An asparagine in a loop just beyond a largely nonpolar stretch of helix is the most distinctive residue of this site on the restriction system protein Mrr-like N-terminal domain-containing protein from Bacteroidota. The binder is a 70-residue minibinder. All structures and outcomes here are computed from models of the interface rather than measured.

Target sequence: MNFTSADIVRLIAILPNSKAHAIHAPDIAARLNLPTGGNQVEARTLIRYAIQNGHFILSNTRIGYWISNSKQEIQEYIDSLQSRADDTSLRSDELKAAWNLQNPNNQI

Starting design: QRERIYRLARRLSKGSPARQRTARFILRLFERGASPEEVLELLKLAFEVFKEVAARAAASSSSSDSEDDQ

Computed backbone of the complex, before any changes:
Amino acid sequence: MNFTSADIVRLIAILPNSKAHAIHAPDIAARLNLPTGGNQVEARTLIRYAIQNGHFILSNTRIGYWISNSKQEIQEYIDSLQSRADDTSLRSDELKAAWNLQNPNNQI
Amino acid sequence: QRERIYRLARRLSKGSPARQRTARFILRLFERGASPEEVLELLKLAFEVFKEVAARAAASSSSSDSEDDQ
């Protein structure tokens, strides 16, 4: 599904300005008449498209989505994303090392 | 036509932070080269969308306690 600037207008009109009022992807999907089942791929794709078009949409899986205009809040969110990426990379390295130690003649 | 775009964007931006950021987004598209016709259509859409948002908010505030059944 290809989204347009009009779709971005519809999205940013309903997003709240604070974390306290964040809304979840199923609710966003319902309000925008997008599929609400599964993991709401269409709504999440539109949100990503809006971010690419300069909208600071932040999220937390427990809390939902909101728009921020705070440099500090945006920086903290970016740092949190980087920390999770680093943790994932470390976990991958640890698993590889464990396998190779136990399988020295069949390494990955 | 340019003057009309800026006048409409200014009017759109009054009232709420959501209207403000929507007007800024549309003006950014215009300043980056979107045609005046496309920009005017987006402004018209934005006014229609915020009319619908206001209508939904009015309806929701009158029925927000329906889950309690009291």
């Amino acid at each position: 599904m290809n989204f347009t600037s009009a779709d971005i207008v519809r999205l940013i009109a309903i997003l709240p300005n604070s974390k306290a009022h964040a809304i979840h992807a199923p609710d966003i999907a319902a309000r925008l008449n997008l599929p609400t089942g599964g993991n709401q791929v269409e709504a999440r794709t539109l949100i990503r498209y809006a971010i690419q078009n300069g909208h600071f949409i932040l999220s937390n899986t427990r809390i939902g989505y909101w728009i921020s205009n705070s440099k500090q809040e945006i920086q903290e969110y970016i740092d949190s994303l980087q920390s999770r990426a680093d943790d994932t990379s470390l976990r991958s390295d640890e698993l590889k090392a464990a396998w190779n130690l136990q399988n020295p003649n069949n390494q990955i | 036509q340019r003057e009309r775009i800026y006048r409409l964007a200014r009017r759109l931006s009054k009232g709420s932070p959501a209207r403000q950021r929507t007007a800024r987004f549309i003006l950014r598209l215009f300043e980056r080269g979107a045609s005046p016709e496309e920009v005017l259509e987006l402004l018209k859409l934005a006014f229609e969308v915020f009319k619908e948002v206001a209508a939904r908010a009015a309806a929701s505030s009158s029925s927000s306690d329906s889950e309690d059944d009291q």

In the starting design, binder Arg21 in helix 2 hydrogen-bonds to that asparagine, target Asn17, and to the backbone of target Ile12 and Leu15, while resting against target Ile67. Binder Phe25 covers target Ser5, Ile8, Val9 and His55, and binder helix 3 lies along target Ala6, Arg10 and Ala13. Each trial mutates the best binder so far, called the reference.

Trial 1, with threonine in place of Pro17, alanine in place of Arg21 and isoleucine in place of Arg56, is predicted to bind far worse than the starting design. No reliable pose emerges. Alanine cannot supply the hydrogen bonds of binder Arg21, a plausible cause that this combination does not isolate.

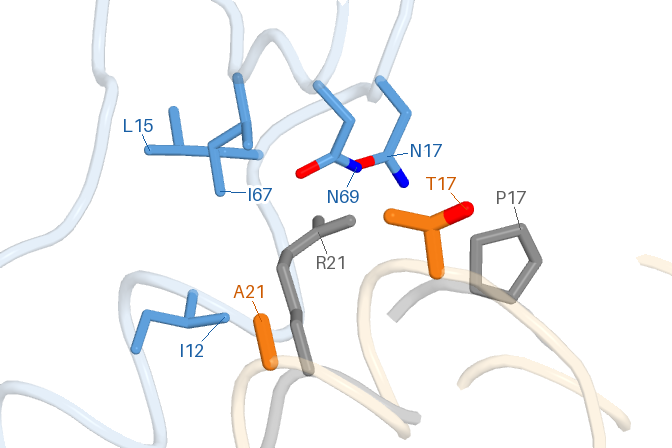
Alanine in place of Arg21 and threonine in place of Pro17 near target Ile12, Leu15 and Asn17, with old side chains gray, new ones orange and target residues blue. Dashes in these pictures mark polar contacts in a single prediction; a bond that most other predictions lack is treated as absent in the text.

Trial 2 puts lysine in place of Pro17 and arginine in place of Ala18, and predicted affinity rises. Where the alanine only grazed the target, the arginine hydrogen-bonds to the backbone of target Ala13 and Leu15. Carbonyls near the end of a helix often lack partners, so a long, positively charged donor plausibly suits them. The lysine touches target Asn17 less than proline did, and binder Leu45 gains contact with target Val9. Both mutations are carried forward, their contributions unseparated.

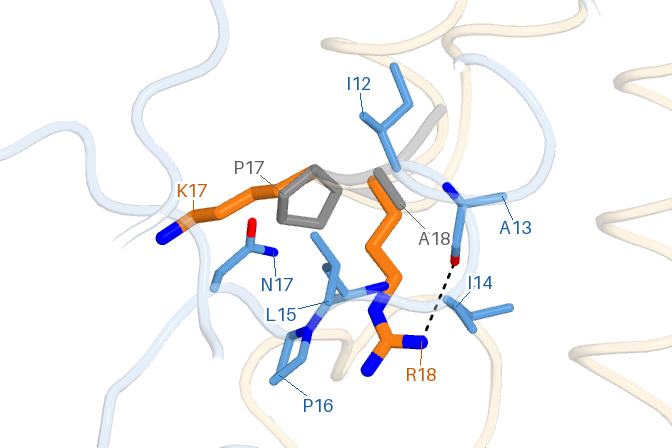
Arginine in place of Ala18 and lysine in place of Pro17, with target Ile12 through Asn17.

In trial 3, isoleucine in place of Val53, alanine in place of Ser66 and aspartate in place of Glu67 are predicted to enhance affinity over the reference. The valine only skimmed target Ala13, Ile14 and Arg31, whereas the larger isoleucine packs against Ala13, perhaps burying more nonpolar surface. The aspartate newly brushes target His21, and binder position 66 still has no steady partner. All three mutations enter the reference.

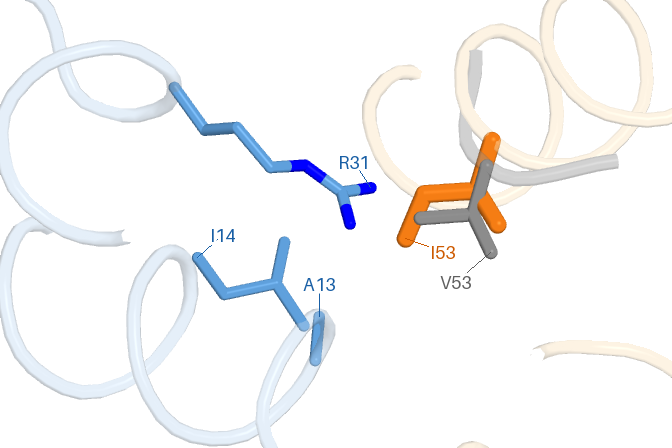
Isoleucine in place of Val53, with target Ala13, Ile14 and Arg31.

I judge trial 4, arginine in place of Lys51 and glycine in place of Ser61, neutral for predicted binding. Neither position engages the target steadily before or after, and the reference stands.

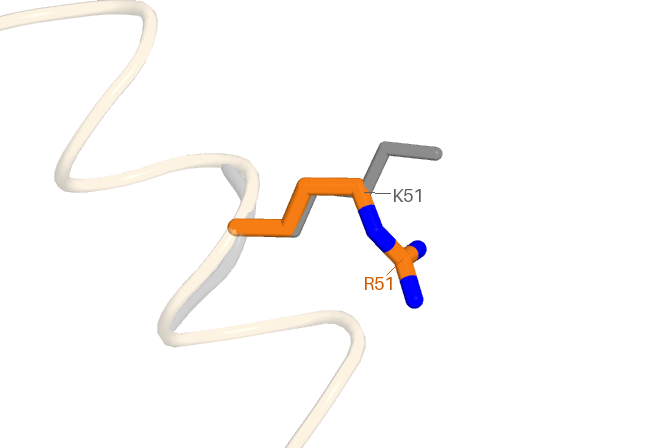
Arginine in place of Lys51, with no target residue near enough to draw.

With arginine in place of Lys14, arginine in place of Glu31 and proline in place of Ser64, trial 5 is computed to be about equivalent to the reference. The first two positions stay off the interface, and the proline gives up a faint contact with target His21. Binder Asp67 now meets that histidine and hydrogen-bonds to the backbone of target Asn17, without evident net benefit. The mutations are not kept.

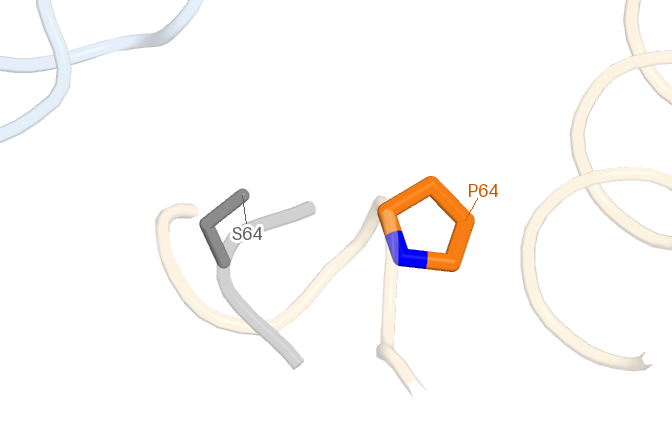
Proline in place of Ser64, with the old binder laid onto the new pose and no target residue nearby.

Trial 6 introduces methionine in place of Phe25 and leucine in place of Arg56, and modelled affinity falls sharply. The variant cannot be placed with confidence. In the reference, the phenylalanine spans target Ser5, Ile8, Val9, Ile12 and His55, a broad patch that flexible methionine may cover poorly. The loss of the arginine, which lay against target Arg31, could also contribute.

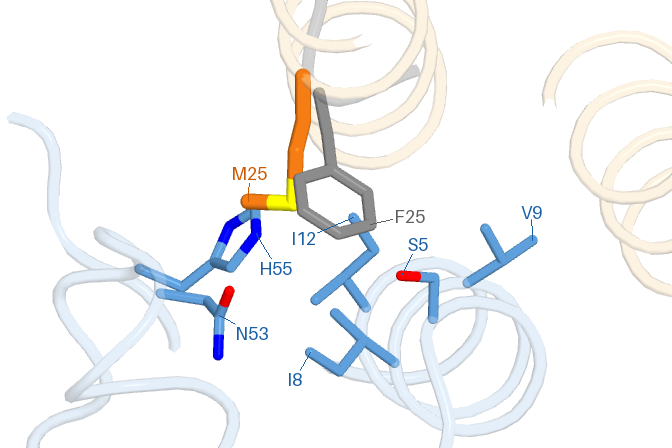
Methionine in place of Phe25, laid onto the earlier pose near target Ile8, Val9, Ile12 and His55.

In trial 7, leucine in place of Arg21 and glutamine in place of Arg56 are predicted to reduce affinity greatly. Leucine still reaches target Ile67 but forfeits the hydrogen bonds to target Ile12, Leu15 and Asn17, and binder Phe25 loses contact with target Ile12. Glutamine removes both the like-charge pairing and the packing with target Arg31. Nonpolar contact alone therefore seems insufficient at binder position 21, although the two effects are confounded.

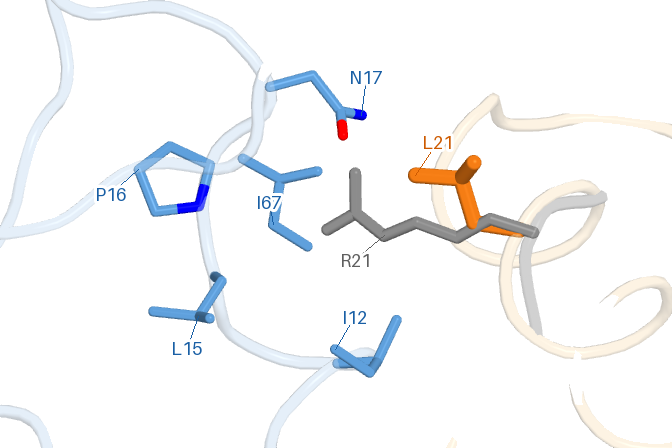
Leucine in place of Arg21, with target Ile12, Leu15, Asn17 and Ile67.

I count trial 8, proline in place of Arg28, methionine in place of Leu29 and glutamine in place of Asp68, as a large loss for predicted binding. In the reference, binder Asp68 nestles against target Pro16, Asn17 and His21 and hydrogen-bonds to target Asn17 and Ser18, as suits a short carboxylate beside a loop. Glutamine keeps none of this. Proline removes the hydrogen bond to the backbone of target Asn53 and may distort binder helix 2. Closer packing of the methionine on target Ser5, and of binder Ile53 on target Ile14, does not compensate.

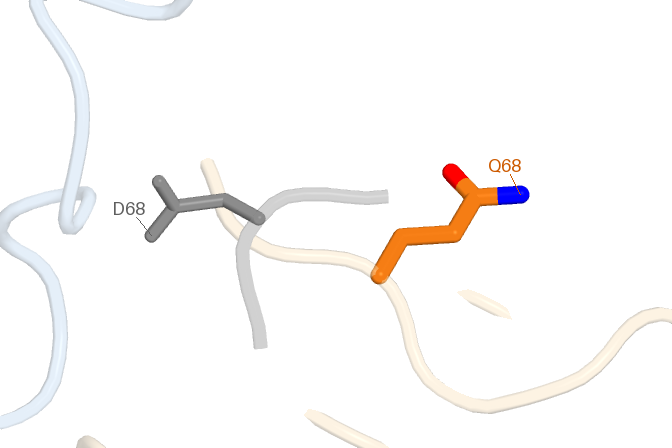
Glutamine in place of Asp68, with the old binder laid onto the new pose and no target residue within range.

Trial 9, with valine in place of Thr22 and glutamate in place of Ser62, is predicted to bind about as well as the reference. Valine, similar in shape to threonine but nonpolar, firms up light contacts with target Val9, Ile12 and Ala13, and binder Arg21 gains packing on target Ile12. Binder position 62 stays out of contact. The closer fit brings no clear advantage, and neither mutation is retained.

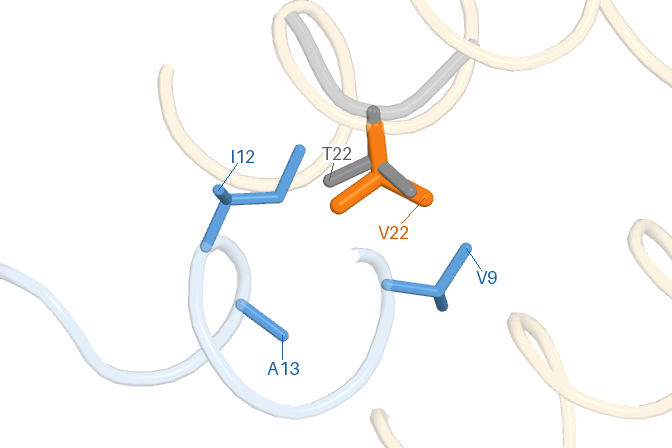
Valine in place of Thr22, with target Val9, Ile12 and Ala13.

Trial 10 combines phenylalanine in place of Thr22, tryptophan in place of Leu42 and tyrosine in place of Asp68, and expected affinity drops steeply. Without a dependable pose, the cause is conjectural. The rings may crowd the target helix, where the threonine approached target Val9 and the leucine met target Ser5 and Ala6, while tyrosine lacks the carboxylate that faced the loop.

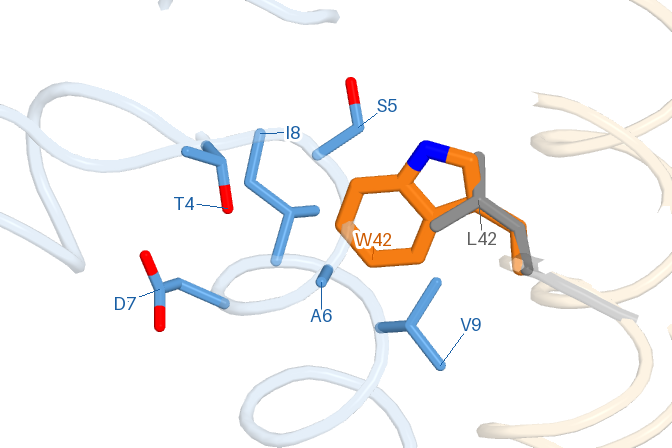
Tryptophan in place of Leu42, laid onto the earlier pose near target Ser5, Ala6 and Val9.

In trial 11, glutamate in place of Ala46 and threonine in place of Asp68 are predicted to weaken binding severely relative to the reference. The bound arrangement is uncertain. The alanine lay just within reach of target Val9, so glutamate may force a charge against nonpolar surface, and threonine may fail to reproduce the aspartate's bonds to the target loop.

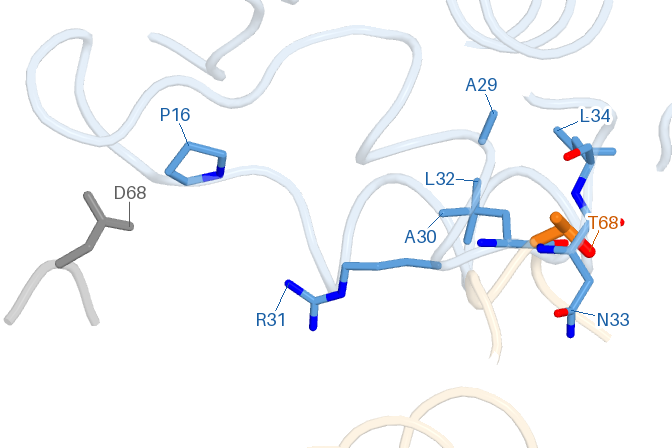
Threonine in place of Asp68, laid onto the earlier pose near target Pro16, Arg31 and Leu32.

I regard trial 12, aspartate in place of Thr22 and tyrosine in place of Ala46, as a major setback for modelled binding. No convincing complex results. Both original residues are small and border target Val9, which suggests little tolerance there for a buried charge, a bulky ring or the two together.

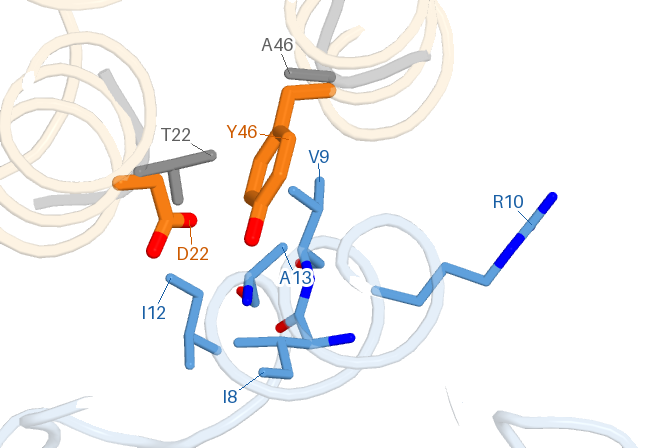
Aspartate in place of Thr22 and tyrosine in place of Ala46, laid onto the earlier pose near target Val9, Ile12 and Ala13.

With glutamate in place of Arg18, phenylalanine in place of Arg28 and lysine in place of Ala46, trial 13 is computed to bind far worse than the reference. Its contacts cannot be assigned reliably. Neither the glutamate nor the phenylalanine side chain can donate the arginines' hydrogen bonds to the backbone of target Leu15 and Asn53, and lysine would bring length and charge toward target Val9.

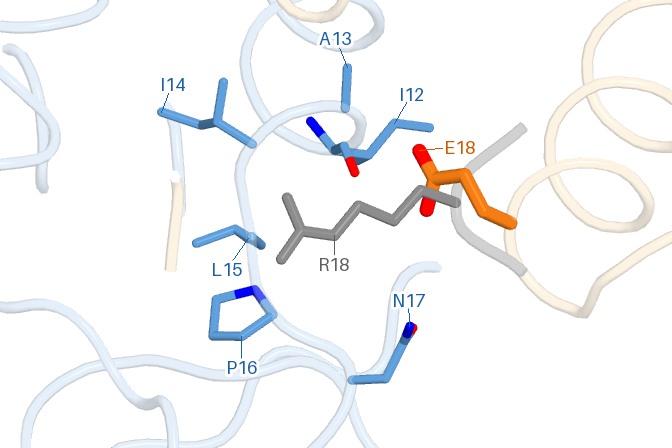
Glutamate in place of Arg18, laid onto the earlier pose near target Ala13, Leu15 and Asn17.

Trial 14 puts methionine in place of Arg21, tryptophan in place of Phe25 and serine in place of Ile53, and predicted affinity goes down. Methionine keeps contact with target Ile67 but loses the arginine's hydrogen bonds. Tryptophan gains target Asn53 at the expense of target Val9 and Ile12, and serine trades packing on target Ala13 for a bond to its backbone. Elsewhere, binder Lys17 shifts from target Asn17 to Asn69, binder Arg18 takes up target Asn17, and binder Ile26 leaves target Val9. The new contacts apparently fall short of those lost.

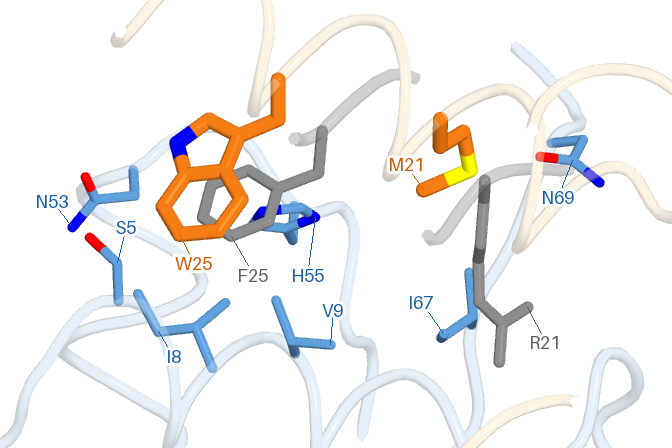
Tryptophan in place of Phe25 and methionine in place of Arg21, with target Ile8, Asn53, His55 and Ile67.

In trial 15, threonine in place of Phe25 and aspartate in place of Arg56 are predicted to reduce affinity drastically. The pose is unresolved. Aspartate might in principle complement target Arg31, but any such benefit is outweighed, possibly because threonine is too small to cover the patch beneath the phenylalanine.

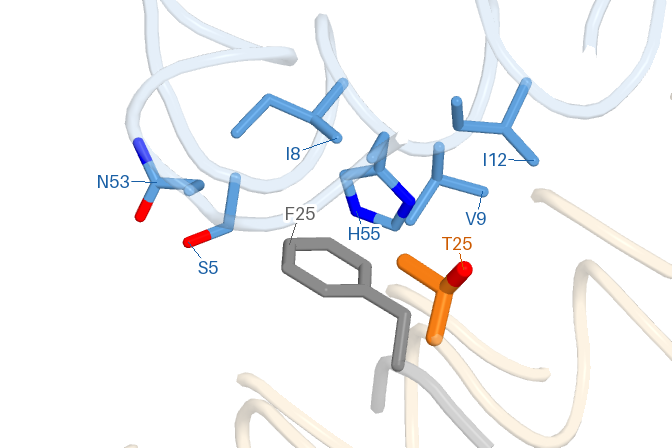
Threonine in place of Phe25, with target Ile8, Val9, Ile12 and His55.

I consider trial 16, serine in place of Lys17, lysine in place of Arg28 and asparagine in place of Glu38, strongly detrimental to predicted binding. Serine exchanges packing on target Asn17 for a hydrogen bond, and asparagine loses a glancing contact with target Ser5. The new lysine preserves the charge but not the bond to the backbone of target Asn53, suggesting that arginine's reach and geometry matter.

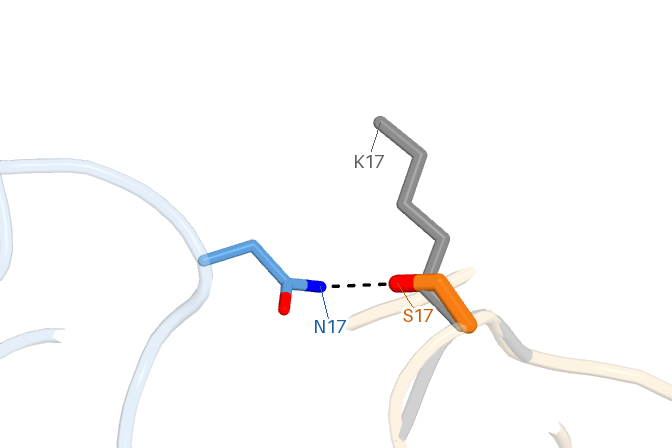
Serine in place of Lys17, with target Asn17.

Trial 17, with valine in place of Thr22 and tyrosine in place of Leu45, roughly matches the reference in computed affinity. Valine again settles against target Val9, Ile12 and Ala13, and binder Arg21 again adds packing on target Ile12. Tyrosine holds target Ala6 and Arg10 but releases target Val9, which binder Leu42 picks up. The packing appears merely redistributed, and the reference is unchanged.

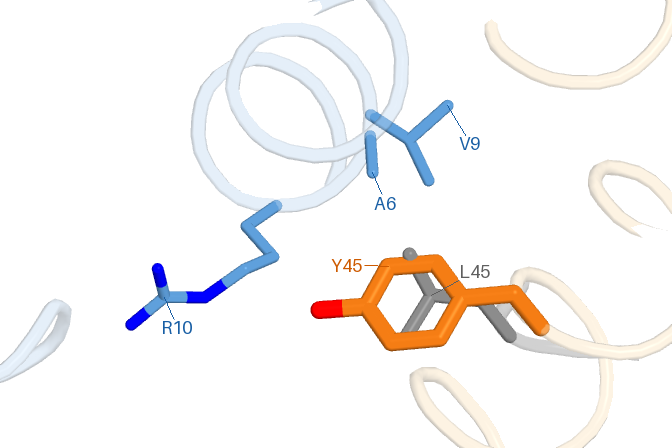
Tyrosine in place of Leu45, with target Ala6, Val9 and Arg10.

Trial 18 introduces glutamine in place of Arg18, tyrosine in place of Thr22 and isoleucine in place of Phe50, and modelled affinity falls far below that of the reference. No trustworthy pose shows why. Glutamine may not reach the backbone of target Leu15, tyrosine may overfill the space beside target Val9, and isoleucine may cover target Ala13 less well than the ring did.

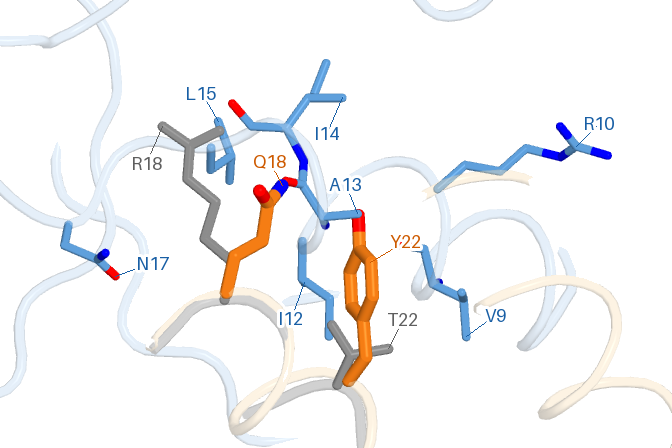
Glutamine in place of Arg18 and tyrosine in place of Thr22, laid onto the earlier pose near target Val9, Ala13 and Leu15.

The best design overall is that of trial 3, which carries Lys17, Arg18, Ile53, Ala66 and Asp67. It has a confidently modelled interface and is predicted to bind better than the start.

Final design: QRERIYRLARRLSKGSKRRQRTARFILRLFERGASPEEVLELLKLAFEVFKEIAARAAASSSSSDADDDQ

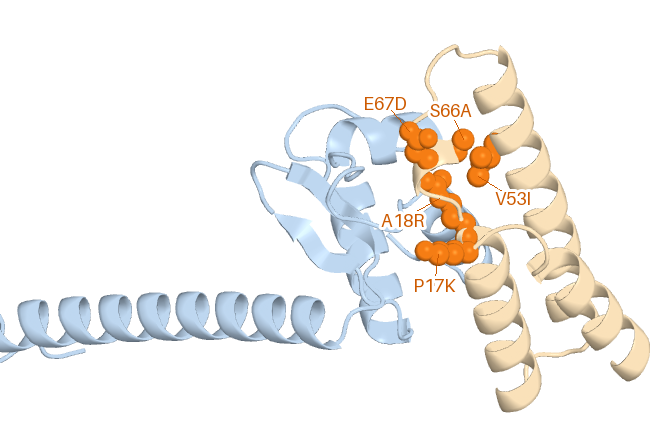
The whole final complex, with the target pale blue, the binder pale orange and side chains that differ from the start as orange spheres.

The predictions favor a binder that covers the nonpolar face of the target helix and hydrogen-bonds to the backbone around it. Arginines at binder positions 18, 21 and 28 provide long donors, and aspartate at 68 fits the target loop at Asn17 and Ser18. Binder Phe25 covers the broad nonpolar patch, supported by Ile26, Leu42, Leu45, Phe50 and Ile53, with tyrosine tolerated at 45. Small side chains appear preferable beside target Val9, namely threonine or valine at binder position 22 and alanine at 46. Because every trial combines mutations, these preferences remain inferences, but the predictions argue against rings or charges at those two positions and against replacing binder Arg18, Arg21, Phe25, Arg28 or Asp68, even where the substitute looks chemically similar.